A helical minibinder against a Methylomonas A/B barrel protein

The target was a stress-response A/B barrel domain-containing protein from Methylomonas, and the sequence used may represent one domain of it.

Target sequence: MLTPDPIAPSGGSVHHVALVWLKQAGDPAARRQYIELSRPLEHLPGVLSYRLGTPLEVRRERASTALDKGYDVAVSATFADPNALEAFLKNPDYQAVAQQQLRPLVDKYKVYEFAE

Starting binder, 83 residues: QQREEEERERIYRFLIRLYIKLAYILVQLKTSGDKSPSNRRMLRALRRILAILERLIRRFERELRAYRAAAARRAARHRRRRQ

Modelled complex:
């Protein structure tokens, strides 16, 4: 795309990125548990993509203070527009999984949302 | 036509809720510390059921998408005939 389109449902993507610190920090089993509990959310209405991962080690010549490797799980989800993201966040199935299954494992998380 | 799509949408949402519930049970059994043969058999059965559910969910998703695309094409043809 050489120039951005005007705001349009089919032409734009909305991103929801969460970085998750678990109570059992760094524990591979705890990371797998979080990922397994979270993955079914990819099937909820409005979700266009739902990616889950753990911190990646990439060799660098110099240490960087901008690189935060302290989290346990990264979640990257996309939606067609802000309304789809809002509906996902208000979805009772999402809320139940988030509050009853995911939150008990979590120390803290940081959420970044942006539009293309 | 619209009634049929609404019923398929209802089934689709039900399958997703069932999948979420069974996935939770699977995780609970995996982390329970129970190493018995009975628990291992239950885990295998749940994994098979979840695989079936995921295939059904993806099939309904494709069918609903196809249904909506066909409906959109019919609506577009109808508008052209009316000028």
């Amino acid at each position: 795309m050489l120039t951005p389109d005007p705001i349009a449902p089919s032409g734009g993507s909305v991103h929801h990125v969460a970085l998750v610190w678990l109570k059992q920090a760094g524990d591979p089993a705890a990371r797998r548990q979080y990922i397994e509990l979270s993955r079914p959310l990819e099937h909820l209405p409005g979700v266009l993509s739902y990616r889950l991962g753990t911190p990646l080690e990439v060799r660098r010549e110099r240490a960087s203070t901008a690189l935060d490797k302290g989290y346990d799980v990264a979640v990257s989800a996309t939606f067609a527009d802000p309304n789809a993201l809002e509906a996902f966040l208000k979805n009772p199935d999402y809320q139940a999984v988030a509050q009853q299954q995911l939150r008990p494992l979590v120390d803290k998380y940081k959420v970044y949302e942006f539009a293309e | 036509q619209q009634r049929e799509e609404e019923e398929r949408e209802r089934i689709y949402r039900f399958l997703i809720r069932l999948y979420i519930k069974l996935a939770y049970i699977l995780v609970q059994l995996k982390t329970s510390g129970d190493k018995s043969p009975s628990n291992r058999r239950m885990l295998r059965a749940l994994r098979r059921i979840l695989a079936i559910l995921e295939r059904l969910i993806r099939r309904f998703e494709r069918e609903l998408r196809a249904y909506r695309a066909a409906a959109a094409r019919r609506a577009a043809r109808h508008r052209r005939r009316r000028q």

The site lay mainly on two largely helical stretches of the target, Gln33 to Leu44 and Asp93 to Gln101, which the binder faced with two helices. All structures and outcomes here were computed from a structural model and remain untested by experiment. Below, target residues are labelled as such, and all others are the binder's.

The first variant combined Arg17 to Leu and Val27 to Thr in the first helix. Arg17 had rested against target Asp93, and Val27 against target Gln33 and Leu37. Predicted binding was greatly reduced from the start. No reliable bound arrangement emerged, so contacts could not explain the loss.

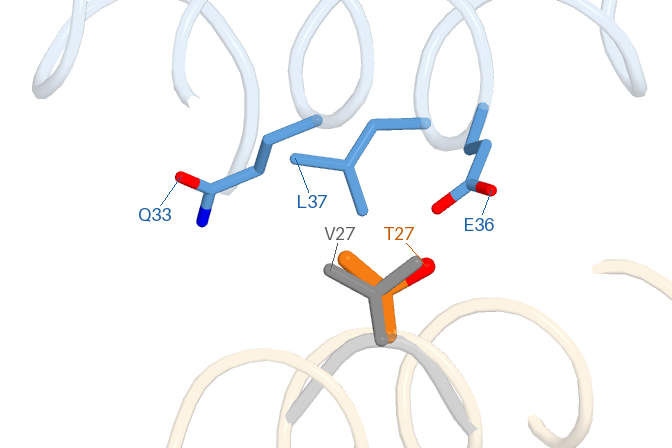
Val27 to Thr, laid onto the earlier pose near target Gln33, Glu36 and Leu37, with the old side chain gray, the new orange and target residues blue. The close-ups each come from a single predicted structure, whose polar contacts are dashed; the text goes by what most predictions agree on, which may be fewer bonds.

Tyr24 to Phe came next, with Arg58 to Lys in the second helix. Tyr24 had touched target Gln101, while Arg58 formed a salt bridge with target Glu42. The pair underperformed the start in silico. Phe24 contacted target Leu37 and Gln101, but Lys58 lost the bridge and only grazed target His43. Either the tyrosine hydroxyl or arginine's longer reach may have mattered.

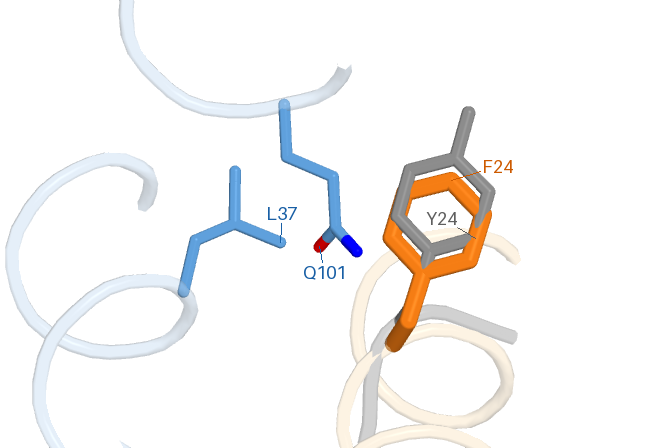
Tyr24 to Phe, with target Leu37 and Gln101.

Ala23 to Thr enlarged a first-helix residue that had scarcely reached target Pro40. Predicted binding improved, making this the best design so far. Thr23 sat against the proline, probably filling spare room, and Ile16 gained contact with target Leu44.

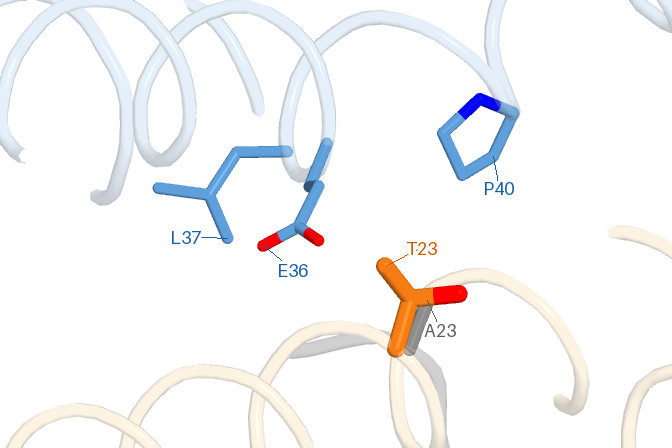
Ala23 to Thr, with target Glu36, Leu37 and Pro40.

On that background, Val27 to Leu was paired with Arg58 to Tyr. Val27 had touched target Gln33 and Leu37, and Arg58 target Glu42 and His43. The variant came out far behind in the prediction. Leu27 met target Glu36 and Leu37, while Tyr58 replaced the salt bridge with a hydrogen bond. Extra bulk at 27 or lost charge at 58 could have been responsible.

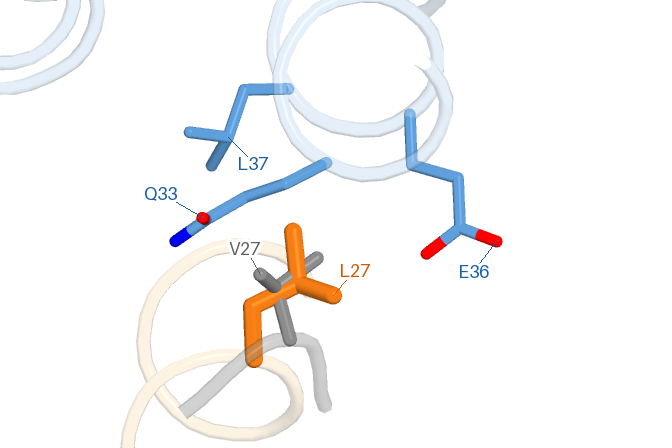
Val27 to Leu, with target Gln33, Glu36 and Leu37.

Glu54 to Leu replaced a second-helix acid lying near the likewise negative target Glu42. Predicted binding was essentially unchanged. Leu54 leaned on target His43, but Arg58 lost its salt bridge, perhaps cancelling any relief from repulsion.

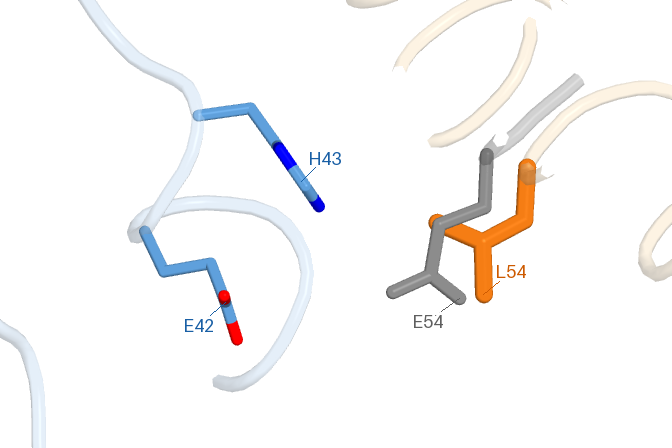
Glu54 to Leu, with target Glu42 and His43.

Ile20 to Glu changed the first-helix residue resting on target Val97. Predicted affinity was much lower. Glu20 touched target Pro40 and Val97 and approached target Asp93, so it probably paid for placing a charge against nonpolar side chains and beside another acid.

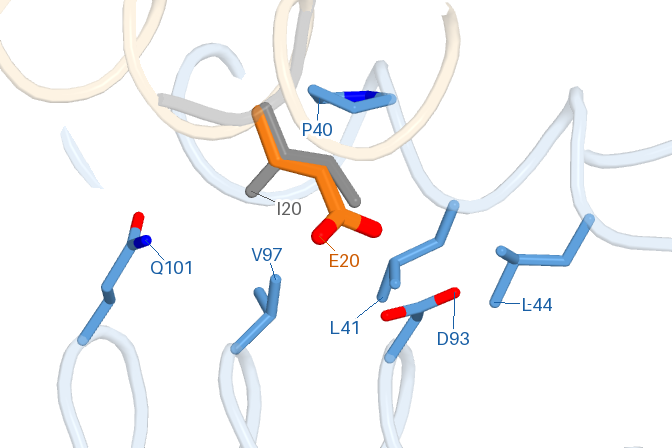
Ile20 to Glu, with target residues including Pro40, Asp93 and Val97.

Glu61 to Thr shortened a second-helix residue that hydrogen-bonded to target His43. The prediction stayed about level. Thr61 made no lasting target contact, suggesting that the bond contributed little.

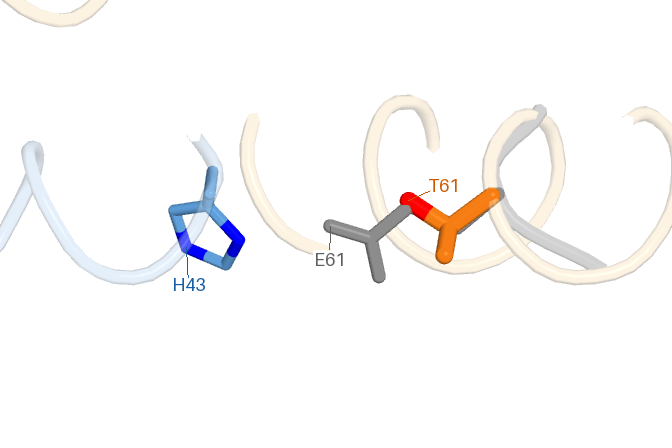
Glu61 to Thr, with target His43.

Arg17 to Asn altered a side chain that now formed a salt bridge with target Asp93. Predicted binding hardly moved. Asn17 hydrogen-bonded to the same aspartate, which Ile20 also reached, and these contacts may have compensated.

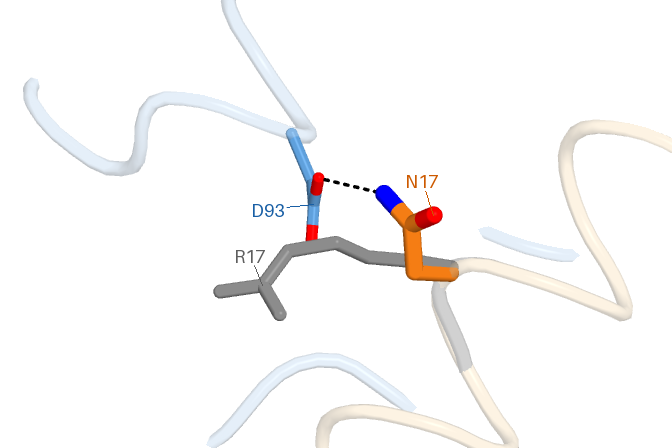
Arg17 to Asn, with target Asp93.

Glu54 to Met again replaced the acid near target Glu42. This variant roughly matched the best design so far in silico. Met54 lay against target His43, but any benefit was possibly offset: the Arg58 salt bridge disappeared, as did the contacts of Ile16 with target Leu44 and Tyr19 with target His43.

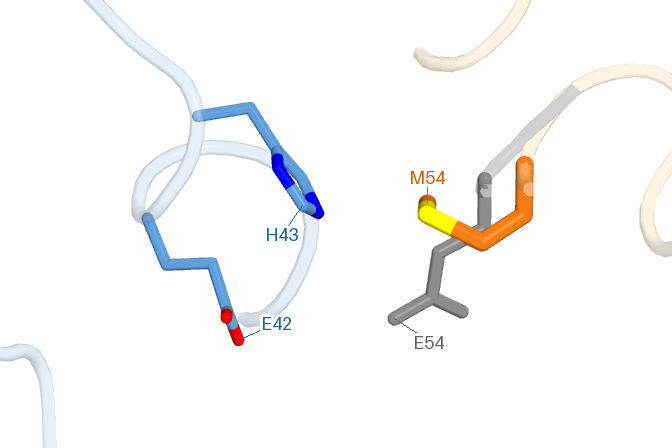
Glu54 to Met, with target Glu42 and His43.

Tyr12 to His changed a first-helix residue that hydrogen-bonded to the backbone of target His43. It came out ahead in the prediction and was carried forward alongside Thr23. His12 only brushed that target residue, so the contacts did not explain the gain.

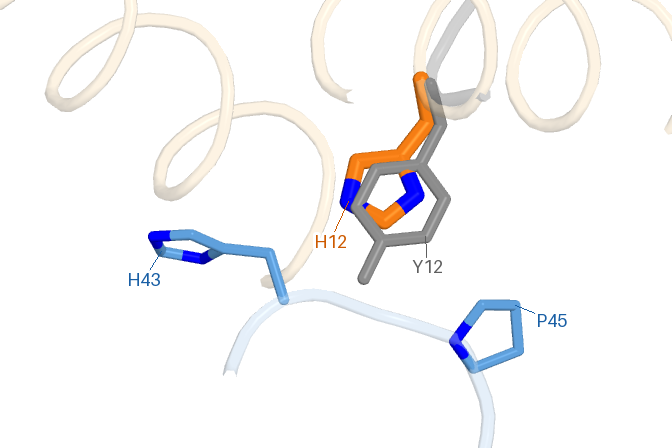
Tyr12 to His, with target His43 and Pro45.

Thr23 to Glu was combined with Arg58 to Leu. Thr23 had rested on target Pro40, while Arg58 engaged target Glu42 and His43. Predicted binding was reduced. Glu23 kept the proline contact but pressed against the negative target Glu36, Leu58 retained only the histidine contact, and Ile20 reached target Pro40. Repulsion and the missing salt bridge were both plausible causes.

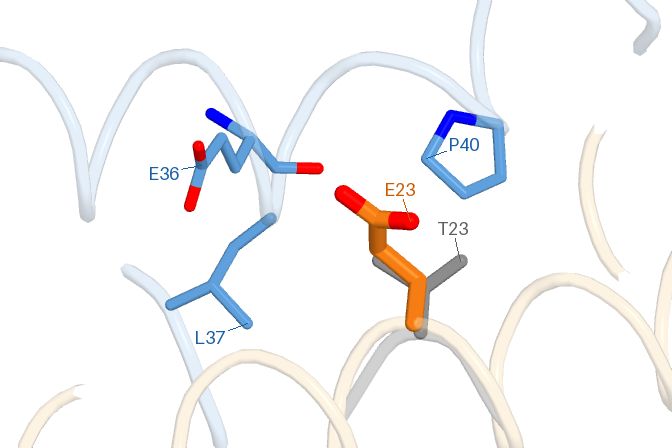
Thr23 to Glu, with target Glu36, Leu37 and Pro40.

His78 to Gly affected a residue late in the second helix with no persistent target contact. Predicted affinity was about the same. Gly78 made none either, consistent with a position outside the interface.

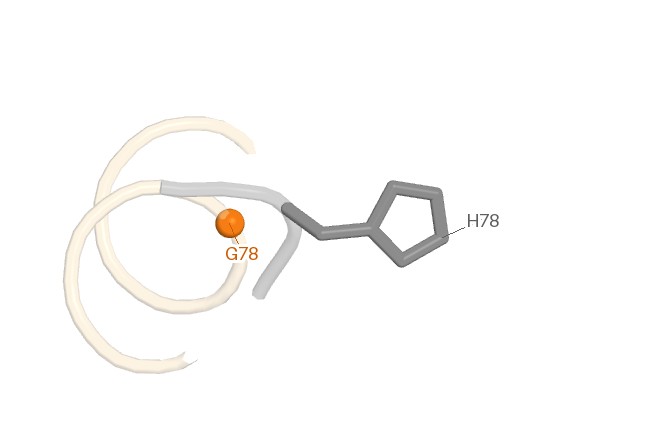
His78 to Gly, with the old binder laid onto the new pose and no target residue nearby.

Arg13 to Met replaced a first-helix residue that skimmed target Asp93. It was expected neither to help nor to hurt. Met13 settled against target Pro45, apparently trading one minor contact for another.

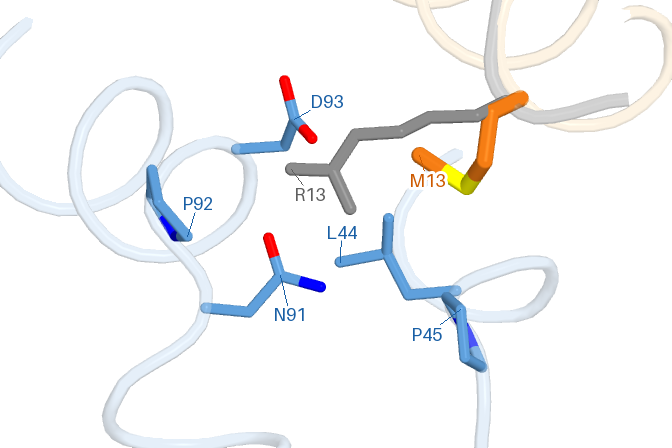
Arg13 to Met, with target residues including Pro45 and Asp93.

Lys30 to Glu reversed the charge of a first-helix residue salt-bridged to target Glu36. Predicted binding was effectively unchanged. Glu30 sat close to that acid, and the contacts gave no reason why the like charges were tolerated.

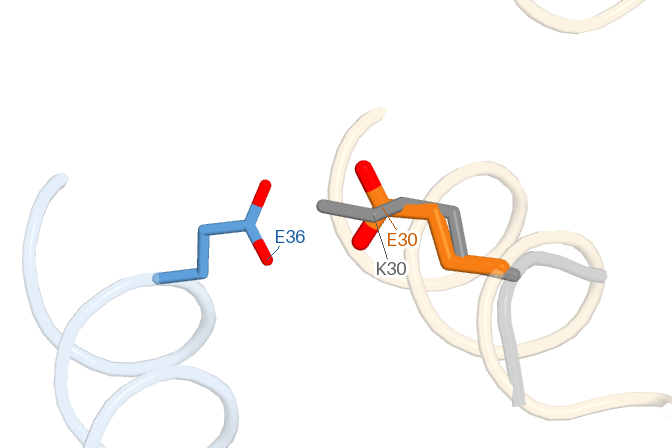
Lys30 to Glu, with target Glu36.

Ile20 to Thr accompanied Arg58 to Tyr. The isoleucine had contacted target Val97, and the arginine target Glu42 and His43. Together the mutations lowered predicted affinity. Thr20 only lightly touched target Pro40, Val97 and Gln101, while Tyr58 again exchanged the salt bridge for a hydrogen bond. Poorer nonpolar packing at 20 would fit the Glu20 result, although neither mutation was tested alone.

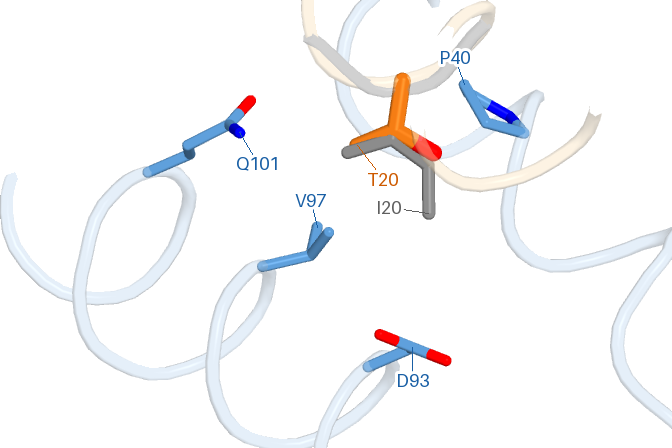
Ile20 to Thr, with target Pro40, Asp93, Val97 and Gln101.

Ile57 to Glu changed a second-helix residue lying against target His43. The variant underperformed in silico. Glu57 kept that contact and added a hydrogen bond to the histidine, while Glu61 lost its own. Since the Glu61 bond had seemed dispensable, replacing a hydrophobic surface with a charge was the likelier cost.

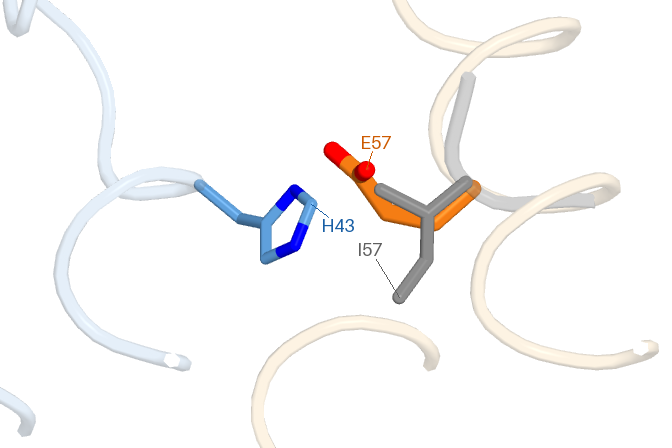
Ile57 to Glu, with target His43.

Ile16 to Val and Tyr19 to Leu shrank two first-helix residues. Ile16 had touched target His43 and Leu44, and Tyr19 target Pro40 and His43. The pair outperformed the best design so far in silico, and both were kept. Val16 retained only the histidine contact and Leu19 only the proline, while Glu54 now lay against target His43 and hydrogen-bonded to it. Smaller side chains may have let the second helix fit better, but neither mutation could be credited separately.

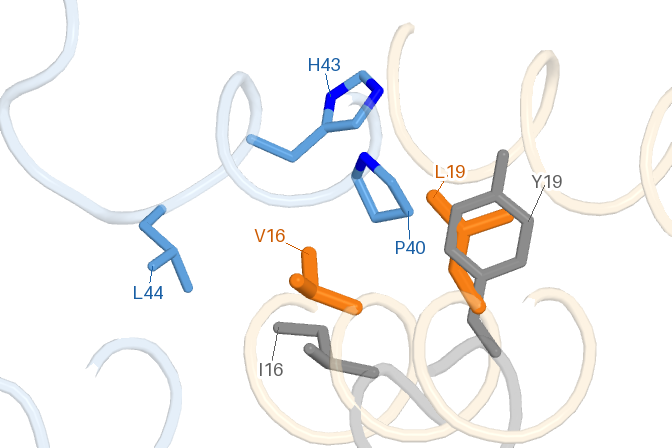
Ile16 to Val and Tyr19 to Leu, with target Pro40, His43 and Leu44.

Gln1 to Leu, at the amino terminus, came with Leu18 to Ala in the first helix. Neither original residue had held a target contact. The prediction showed little difference, probably because the replacements also stayed clear of the target.

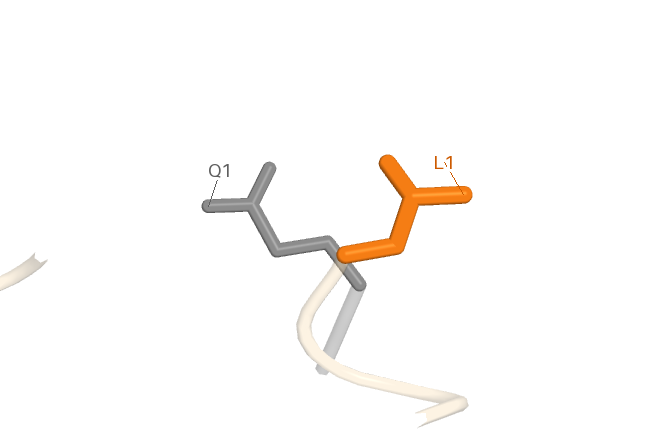
Gln1 to Leu, with no target residue nearby.

Glu6 to Arg and Ala70 to Arg added positive charge to each helix, at positions without stable target contacts. Predicted binding stayed about the same. Neither arginine engaged the target, suggesting that charge away from the site offered little.

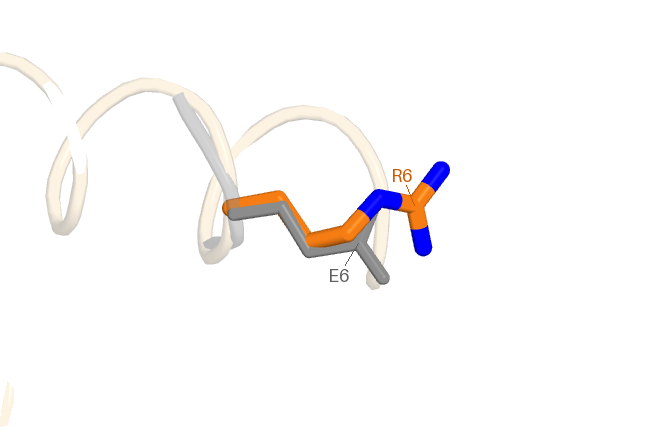
Glu6 to Arg, with no target residue nearby.

The best design overall carried Tyr12 to His, Ile16 to Val, Tyr19 to Leu and Ala23 to Thr. It came out far ahead of the start in the prediction, with a confidently modelled interface.

Final sequence: QQREEEERERIHRFLVRLLIKLTYILVQLKTSGDKSPSNRRMLRALRRILAILERLIRRFERELRAYRAAAARRAARHRRRRQ

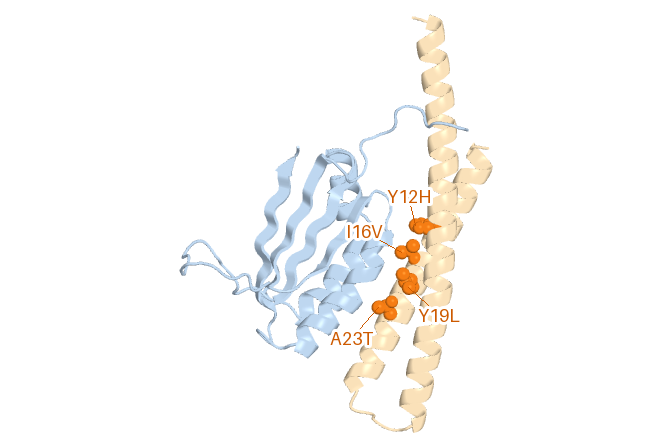
The final complex, with the target pale blue, the binder pale orange and side chains that differ from the start as orange spheres.

The predictions favored modestly sized, uncharged side chains along the first helix: Val16 on target His43, Leu19 and Thr23 on target Pro40, Ile20 on target Val97, and Val27 on target Gln33 and Leu37. Tyr24 against target Gln101 completed that face, and His was preferred to Tyr at 12. On the second helix they favored hydrophobic Ile57 against target His43, with Glu54 and Glu61 supplying hydrogen bonds and Arg58 bridging to target Glu42. Arg was the safer choice at 58, since every variant replacing it fell behind in the prediction, although each carried a second mutation and the bridge vanished in other variants without net cost.

The clearest thing to avoid was an acid at 20 or 57. Glu at 23, Thr at 20, Phe at 24, and Thr or Leu at 27 were also suspect, though tested only in pairs. The substitutions tried at 13, 17, 30, 54 and 61 left predicted binding about unchanged, suggesting that fit around target Pro40, His43 and Val97 mattered more than any single salt bridge.